Side-chain swaps in a nanobody against CheY

The surface this nanobody covers on CheY, a bacterial chemotaxis protein from Pseudomonadota, consists of two helices, a short strand between them and the acidic tail of the chain. Every structure and every effect on binding described here is a computed estimate, presumably reasonable but never measured.

The target sequence is: MYRLMIVDDSMIIRNRISRTTEEQFSVVCMAKNGKEAIDLCKKYQPDIVTIDLTMPEMDGIETIPKLLEVHPSVQILVVSALNDEATGLEALELGASGFLTKPFTENGLLKALNEIVEFIEEED

The starting nanobody is: QLQLVESGGGLVQAGGSMRLSCAASGSTRFHPSGWHRQAPGKQRELVAAIIIGSTKYDDSVKGRFTISRDNTKNTVYLQMNSLKVEDTAVYYCARYWKGRGGKIYWGQGTQVTVSS

Residues are numbered sequentially along each chain, not by an antibody scheme, and belong to the nanobody unless assigned to the target. Each mutant is made from and compared with the reference, the best design so far, which at first is the starting nanobody.

Does Pro32Ile/Trp97Leu lose predicted affinity for the target? Pro32 in CDR1 rests against target Phe119, and Trp97 in CDR3 hydrogen-bonds to target Glu123. Yes, the predicted loss is large. The nanobody shifts: Ile32 meets target Leu92, Leu97 finds no lasting partner, and framework Leu46 leaves target Leu89 and Glu93. Leucine cannot replace the indole's hydrogen bond, which may contribute, although the two swaps are not separated.

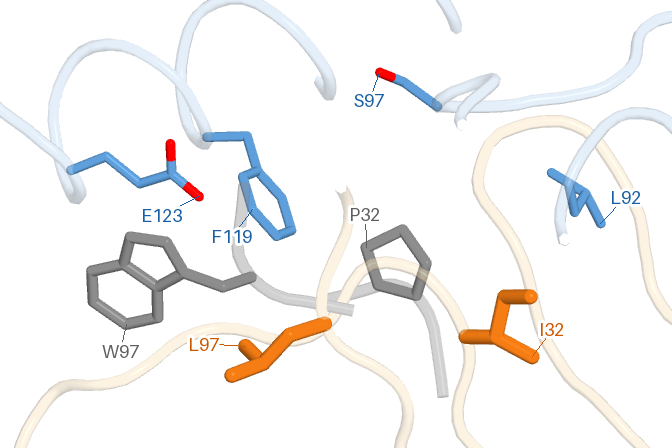
Pro32Ile/Trp97Leu near target Leu92, Phe119 and Glu123, with old side chains gray, new ones orange and target residues blue. The close-ups each come from a single predicted structure, whose polar contacts are dashed; the text counts only contacts that most of the models share.

Does Lys98Gln/Arg100Tyr strengthen or weaken the modelled complex? In CDR3, Lys98 lies against target Phe119, while Arg100 only grazes target Pro72, Ser73 and Glu123. The pair is predicted to weaken it. Gln98 settles on the target loop from Gly95 to Ser97, hydrogen-bonding to its Ala96 backbone, and Tyr100 makes a main-chain hydrogen bond with target Pro72. Removing two positive charges near the acidic tail may outweigh these gains.

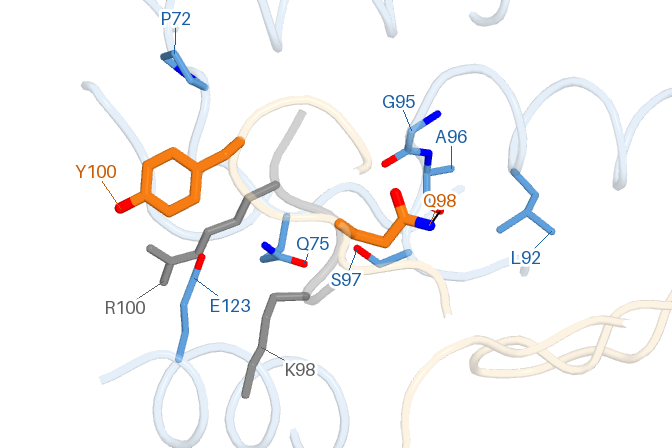
Lys98Gln/Arg100Tyr with target Pro72, Gly95, Ala96, Ser97 and Glu123.

How is Ile51Val/Tyr96Val expected to bind compared with the reference? Ile51 in CDR2 covers target Leu92, Gly98 and Phe99, and Tyr96 in CDR3 also leans on target Leu92. The mutant is predicted to bind more weakly. Val51 no longer reaches target Phe99, and Val96 merely brushes target Phe119. Both side chains shrink, probably leaving this hydrophobic patch less well covered.

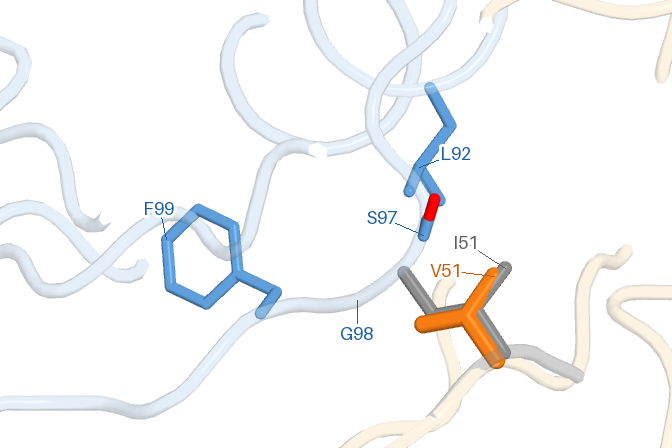
Ile51Val with target Leu92, Ser97, Gly98 and Phe99.

Does Pro32Ile/Lys98Tyr lose predicted affinity? Both Pro32 and Lys98 sit against target Phe119. No, it gains a great deal of predicted affinity and becomes the reference. Ile32 touches target Ser97 as well as Phe119. Tyr98 lies over target Leu92, Gly95 and Ala96 and hydrogen-bonds to the target Leu92 backbone, while its own backbone bonds to target Gln75. In CDR1, Arg29 gains a salt bridge to target Glu118 and His31 a hydrogen bond to target Glu115. A flat ring with a hydrogen-bond donor seems suited to the target's small loop residues and accessible backbone, though the credit belongs to the pair.

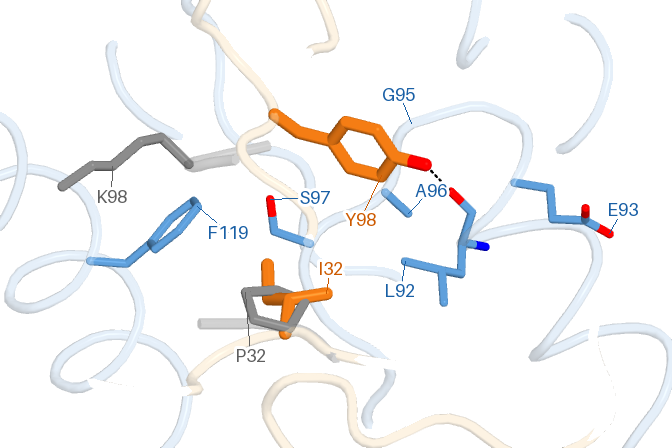
Pro32Ile/Lys98Tyr with target Leu92, Gly95, Ala96, Ser97 and Phe119, the old binder laid onto the new pose.

Does Ala49Ser/Arg100Gly strengthen or weaken the modelled complex? Ala49 in CDR2 skims target Leu89 and Leu92, and in this reference Arg100 forms a salt bridge with target Asp124. The prediction is a much weaker complex. No reliable placement emerges, so new contacts cannot be read. Glycine removes the charge and may loosen CDR3, while serine brings a hydroxyl close to leucines. Either could be costly.

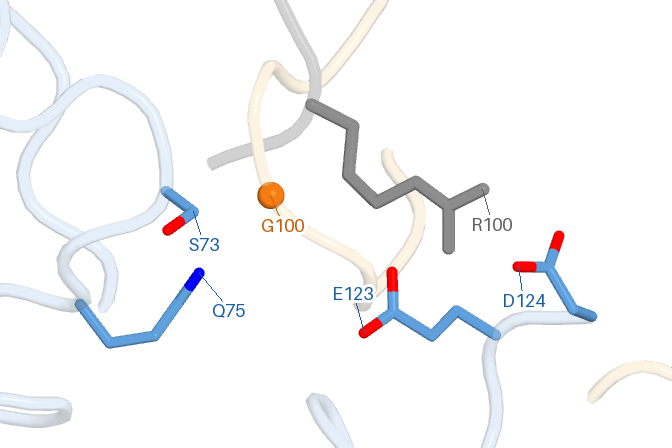
Arg100Gly, overlaid on the earlier design's pose, with target Ser73, Gln75, Glu123 and Asp124.

How does Ser54Val compare with the reference? Ser54 in CDR2 sits against Phe99 on the target's strand. The mutant is predicted to bind far more weakly, and its position on the target is uncertain. This lone swap points directly to a sensitive site. A side chain that branches close to the backbone may crowd the target ring or distort the CDR2 turn.

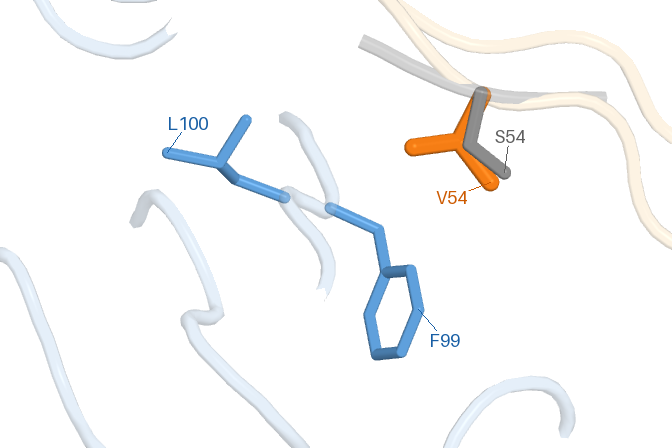
Ser54Val with target Phe99 and Leu100.

Does Tyr57Arg/Tyr98Phe lose predicted affinity? The backbone of Tyr57 in CDR2 hydrogen-bonds to target Glu85, and Tyr98 covers target Leu92, Gly95 and Ala96 while bonding to that leucine's backbone. Yes, predicted affinity is lost. Phe98 keeps the packing but has no hydroxyl for the bond. Arg57 gains a salt bridge to target Glu85 as framework Lys62 loses its own. The mutant thus appears to trade one salt bridge for another and give up a hydrogen bond.

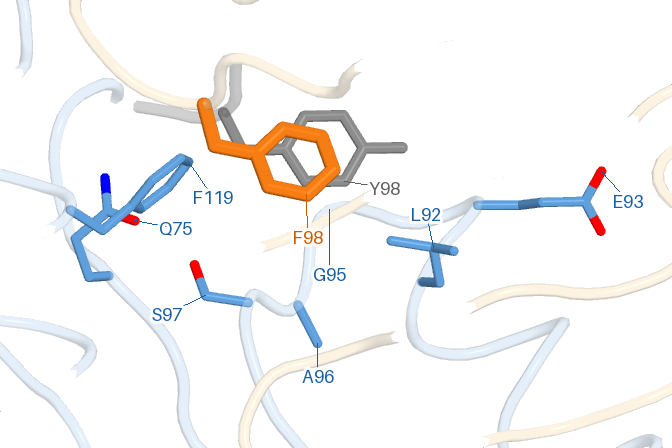
Tyr98Phe with target Gln75, Leu92, Gly95, Ala96 and Ser97.

Does Gly53Tyr/Ser54Phe strengthen or weaken the modelled complex? Gly53 makes only glancing contact with target Phe99, and Ser54 rests on the same ring. The swaps are predicted to weaken it severely, leaving no trustworthy arrangement to inspect. The turn may lack room for two aromatic rings, or it may need glycine's backbone freedom. Together with Ser54Val, this suggests that small residues suit the spot.

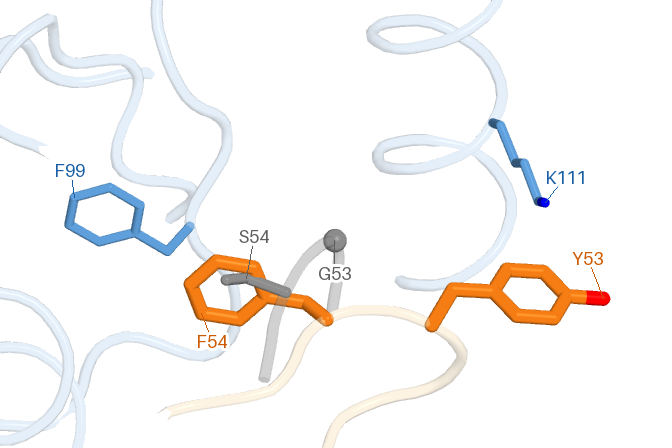
Gly53Tyr/Ser54Phe, overlaid on the earlier design's pose, with target Phe99 and Lys111.

How is Tyr57Arg/Asp58Trp expected to bind? Tyr57 holds target Glu85 through a backbone hydrogen bond, and Asp58 hardly reaches target Leu89. The mutant is predicted to bind about as the reference does, and it is not carried forward. Trp58 spreads over target Glu85, Gly88, Leu89 and Phe99. However, Arg57 has no stable contact, Lys56 leaves target Glu85 and Gly88, and Ser54 leaves target Phe99. The tryptophan seems mostly to take over surface that is already covered.

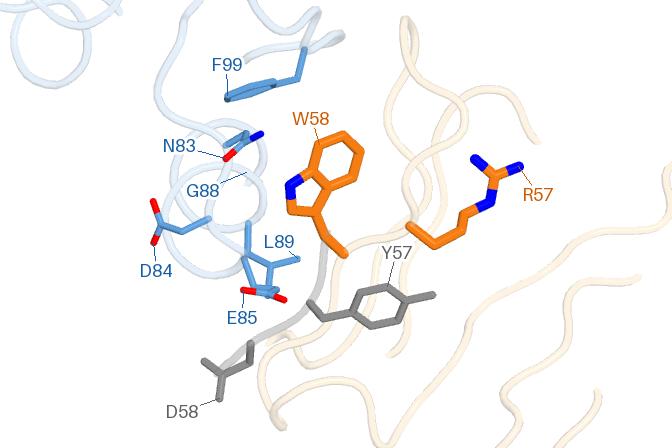
Tyr57Arg/Asp58Trp with target Glu85, Gly88, Leu89 and Phe99, the old binder laid onto the new pose.

Does Ala49Leu/Tyr98Val lose predicted affinity? Ala49 lies at the edge of target Leu89 and Leu92, while Tyr98 supplies packing and a hydrogen bond around target Leu92, Gly95 and Ala96. Yes, predicted affinity falls sharply, and the nanobody cannot be placed with confidence. Valine has neither ring nor hydroxyl, and leucine may be too bulky for position 49. Their shares of the loss are unknown.

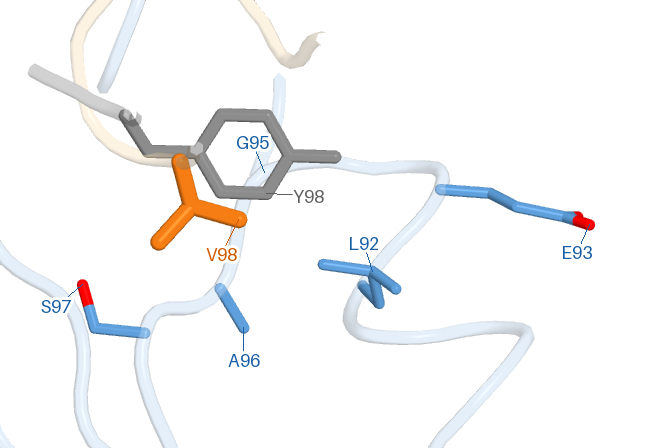
Tyr98Val with target Leu92, Glu93, Gly95, Ala96 and Ser97.

Does Tyr98Trp strengthen or weaken the modelled complex? Tyr98 rests on target Leu92, Gly95 and Ala96, with hydrogen bonds to target Gln75 and the target Leu92 backbone. The swap is predicted to strengthen it, and this mutant becomes the reference. Trp98 retains those contacts and adds a hydrogen bond to the backbone of target Ala96. The broader indole probably fits the loop better while still offering a donor.

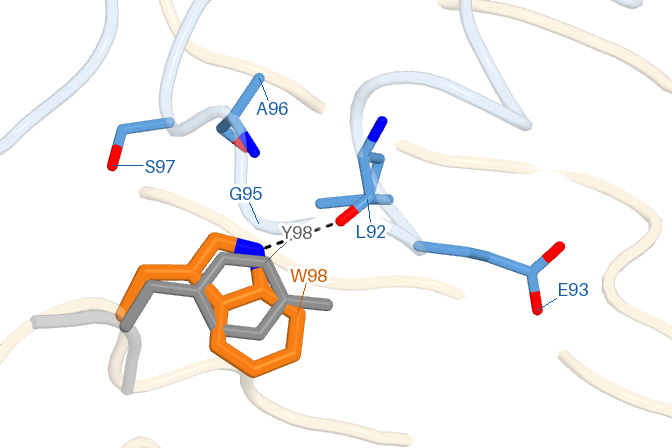
Tyr98Trp with target Leu92, Glu93, Gly95, Ala96 and Ser97.

How does His31Tyr/Ile52Met compare with the reference? His31 hydrogen-bonds to target Glu115 and touches target Phe119. Ile52 pairs its backbone with that of target Ser97 and Phe99, and tucks against target Ala112, Glu115 and Ile116. Predicted binding is far weaker, with no dependable structure for the complex. Tyrosine may be too long to preserve histidine's bond, and flexible methionine may support the backbone pairing less well than strand-favoring isoleucine.

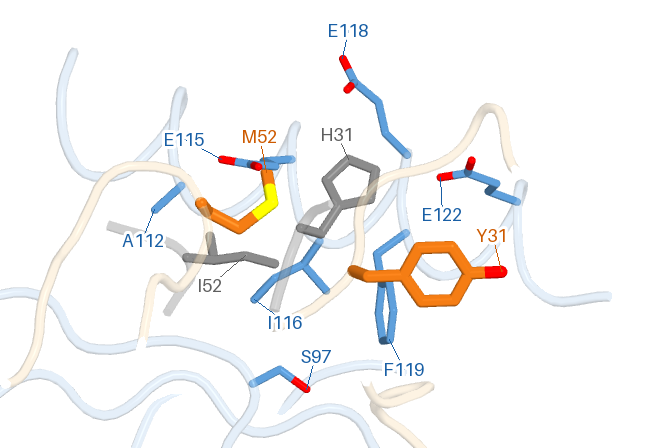
His31Tyr/Ile52Met, overlaid on the earlier design's pose, with target Ser97, Ala112, Glu115, Ile116 and Phe119.

Does Tyr57Asn/Trp98Ala lose predicted affinity? Tyr57 bonds through its backbone to target Glu85, and Trp98 spans target Leu92, Gly95 and Ala96. Yes, the computed loss is large, and the new contacts are too uncertain to describe. Asparagine could in principle keep a backbone bond, whereas alanine cannot stand in for an indole. That casts suspicion on position 98, though this pair cannot settle the matter.

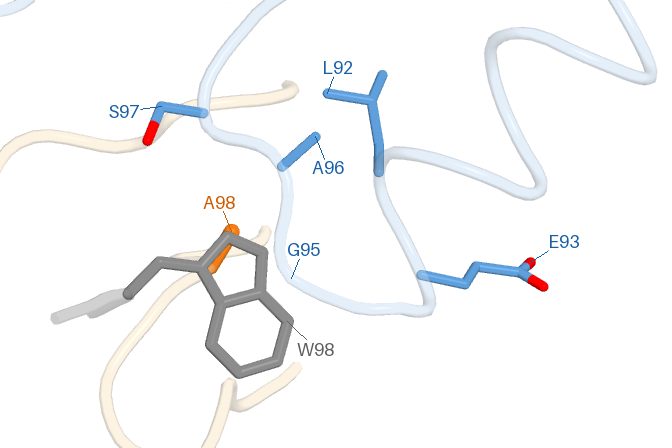
Trp98Ala with target Leu92, Glu93, Gly95, Ala96 and Ser97.

Does Trp98Ile alone strengthen or weaken the modelled complex? Trp98 lies across target Gly95 and hydrogen-bonds to the backbone of target Leu92 and Ala96. The swap is predicted to weaken it greatly, and no convincing placement remains. Hydrophobic character alone appears insufficient here, since isoleucine lacks both the flat face and the side-chain donor.

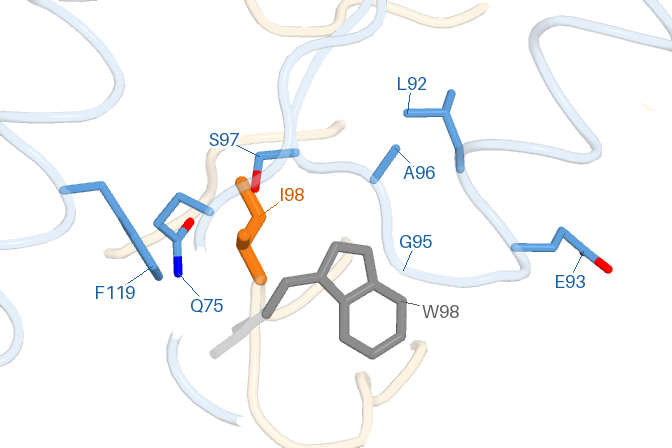
Trp98Ile with target Gln75, Leu92, Gly95, Ala96 and Phe119.

How is Arg29Asn/Trp98Tyr expected to bind? Arg29 makes a salt bridge with target Glu118 and a backbone hydrogen bond to target Glu122, while Trp98 covers target Leu92, Gly95 and Ala96. The mutant is predicted to bind much more weakly than the reference. Asn29 simply rests on target Glu122, His31 loses its bond to target Glu115, and Tyr98 only grazes target Gln75 and Phe119. Tyrosine sits well in the previous reference, which has Arg29, so losing that arginine may unsettle contacts beyond CDR1.

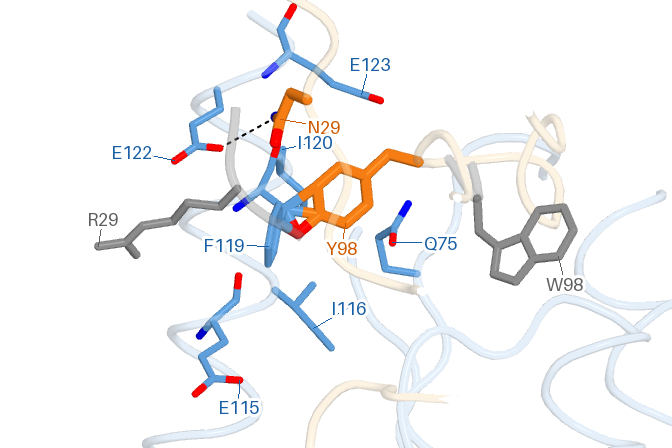
Arg29Asn/Trp98Tyr with target Gln75, Glu115, Phe119 and Glu122.

Does Ile51Met/Thr55Tyr lose predicted affinity? In this reference Ile51 contacts target Leu92 and Gly98, and Thr55 just brushes target Glu85. No, it gains predicted affinity and becomes the reference. Met51 keeps those contacts and extends to target Ala96 and Phe99, Tyr55 remains peripheral, and Thr28 gains a hydrogen bond to target Glu122. A longer, flexible side chain plausibly fills the hydrophobic patch better, but neither swap is tested alone.

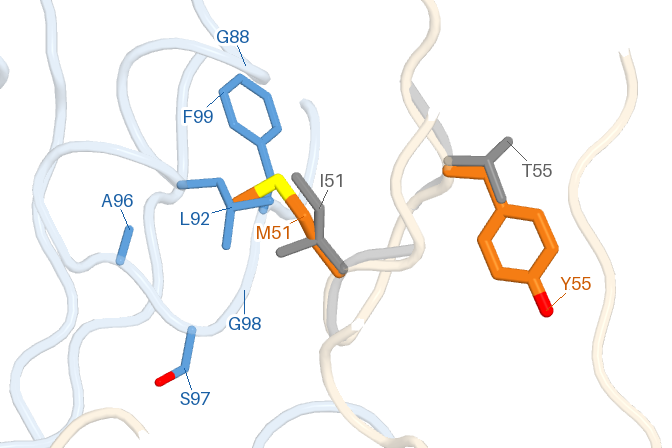
Ile51Met/Thr55Tyr with target Leu92, Ala96, Gly98 and Phe99.

Does Tyr96Asp/Trp97Ile strengthen or weaken the modelled complex? Tyr96 leans on target Leu92, and Trp97 lies along target Phe119, Glu122 and Asp124, hydrogen-bonding to the aspartate. The pair is predicted to weaken it greatly, and its geometry is unresolved. Removing both rings probably costs packing, and aspartate adds a negative charge that would face a leucine on an already acidic surface.

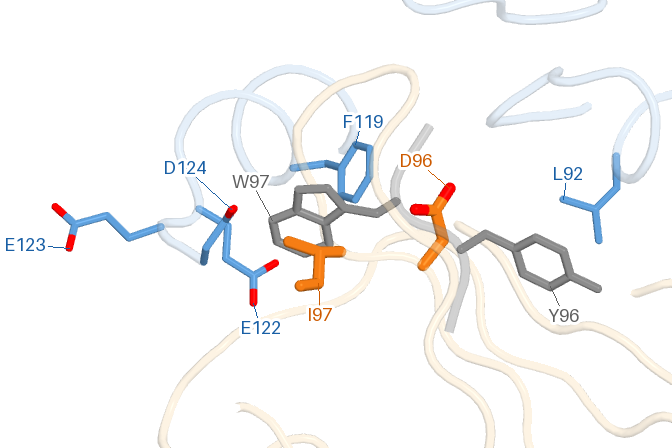
Tyr96Asp/Trp97Ile, overlaid on the earlier design's pose, with target Leu92, Phe119, Glu122 and Asp124.

The best design of the series carries Pro32Ile/Ile51Met/Thr55Tyr/Lys98Trp. It is predicted to bind far better than the starting nanobody, and its interface is modelled with confidence.

Its sequence is: QLQLVESGGGLVQAGGSMRLSCAASGSTRFHISGWHRQAPGKQRELVAAIMIGSYKYDDSVKGRFTISRDNTKNTVYLQMNSLKVEDTAVYYCARYWWGRGGKIYWGQGTQVTVSS

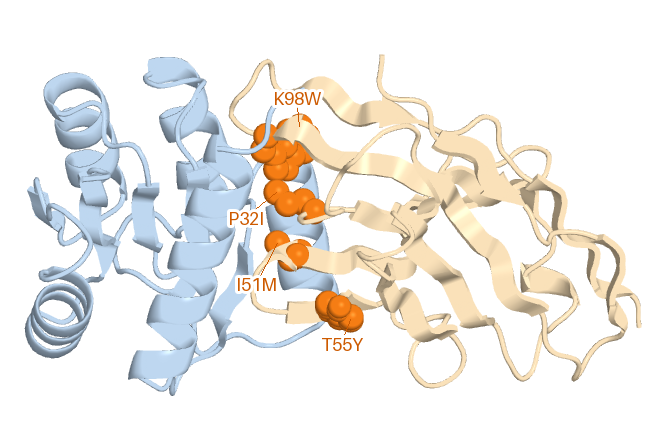
The whole final complex, with the target pale blue, the nanobody pale orange and the side chains that differ from the start as orange spheres.

Against this face of CheY, the predictions most clearly favor an aromatic hydrogen-bond donor at nanobody position 98, tryptophan ahead of tyrosine, lying over target Gly95 and Ala96 and bonding to the target Leu92 backbone. They also favor generous hydrophobic coverage, though that evidence comes from paired swaps: Met51 and Tyr96 around target Leu92, and Ile32 and Trp97 at target Phe119. In CDR2, the favored designs keep Ile52 paired with the target backbone and the small Gly53 and Ser54 beside target Phe99. Around the rim, Arg29, His31, Lys62 and Arg100 offer positive charge or hydrogen bonds to the target's acidic residues.

The predictions argue against small or aliphatic side chains at position 98, branching or bulk at position 54, and removal of the rings at positions 96 and 97. Mutants that give up basic residues near the acidic tail fare poorly unless, as at position 98, the replacement brings substantial packing. New contacts are expected to help most when they leave the existing ones in place.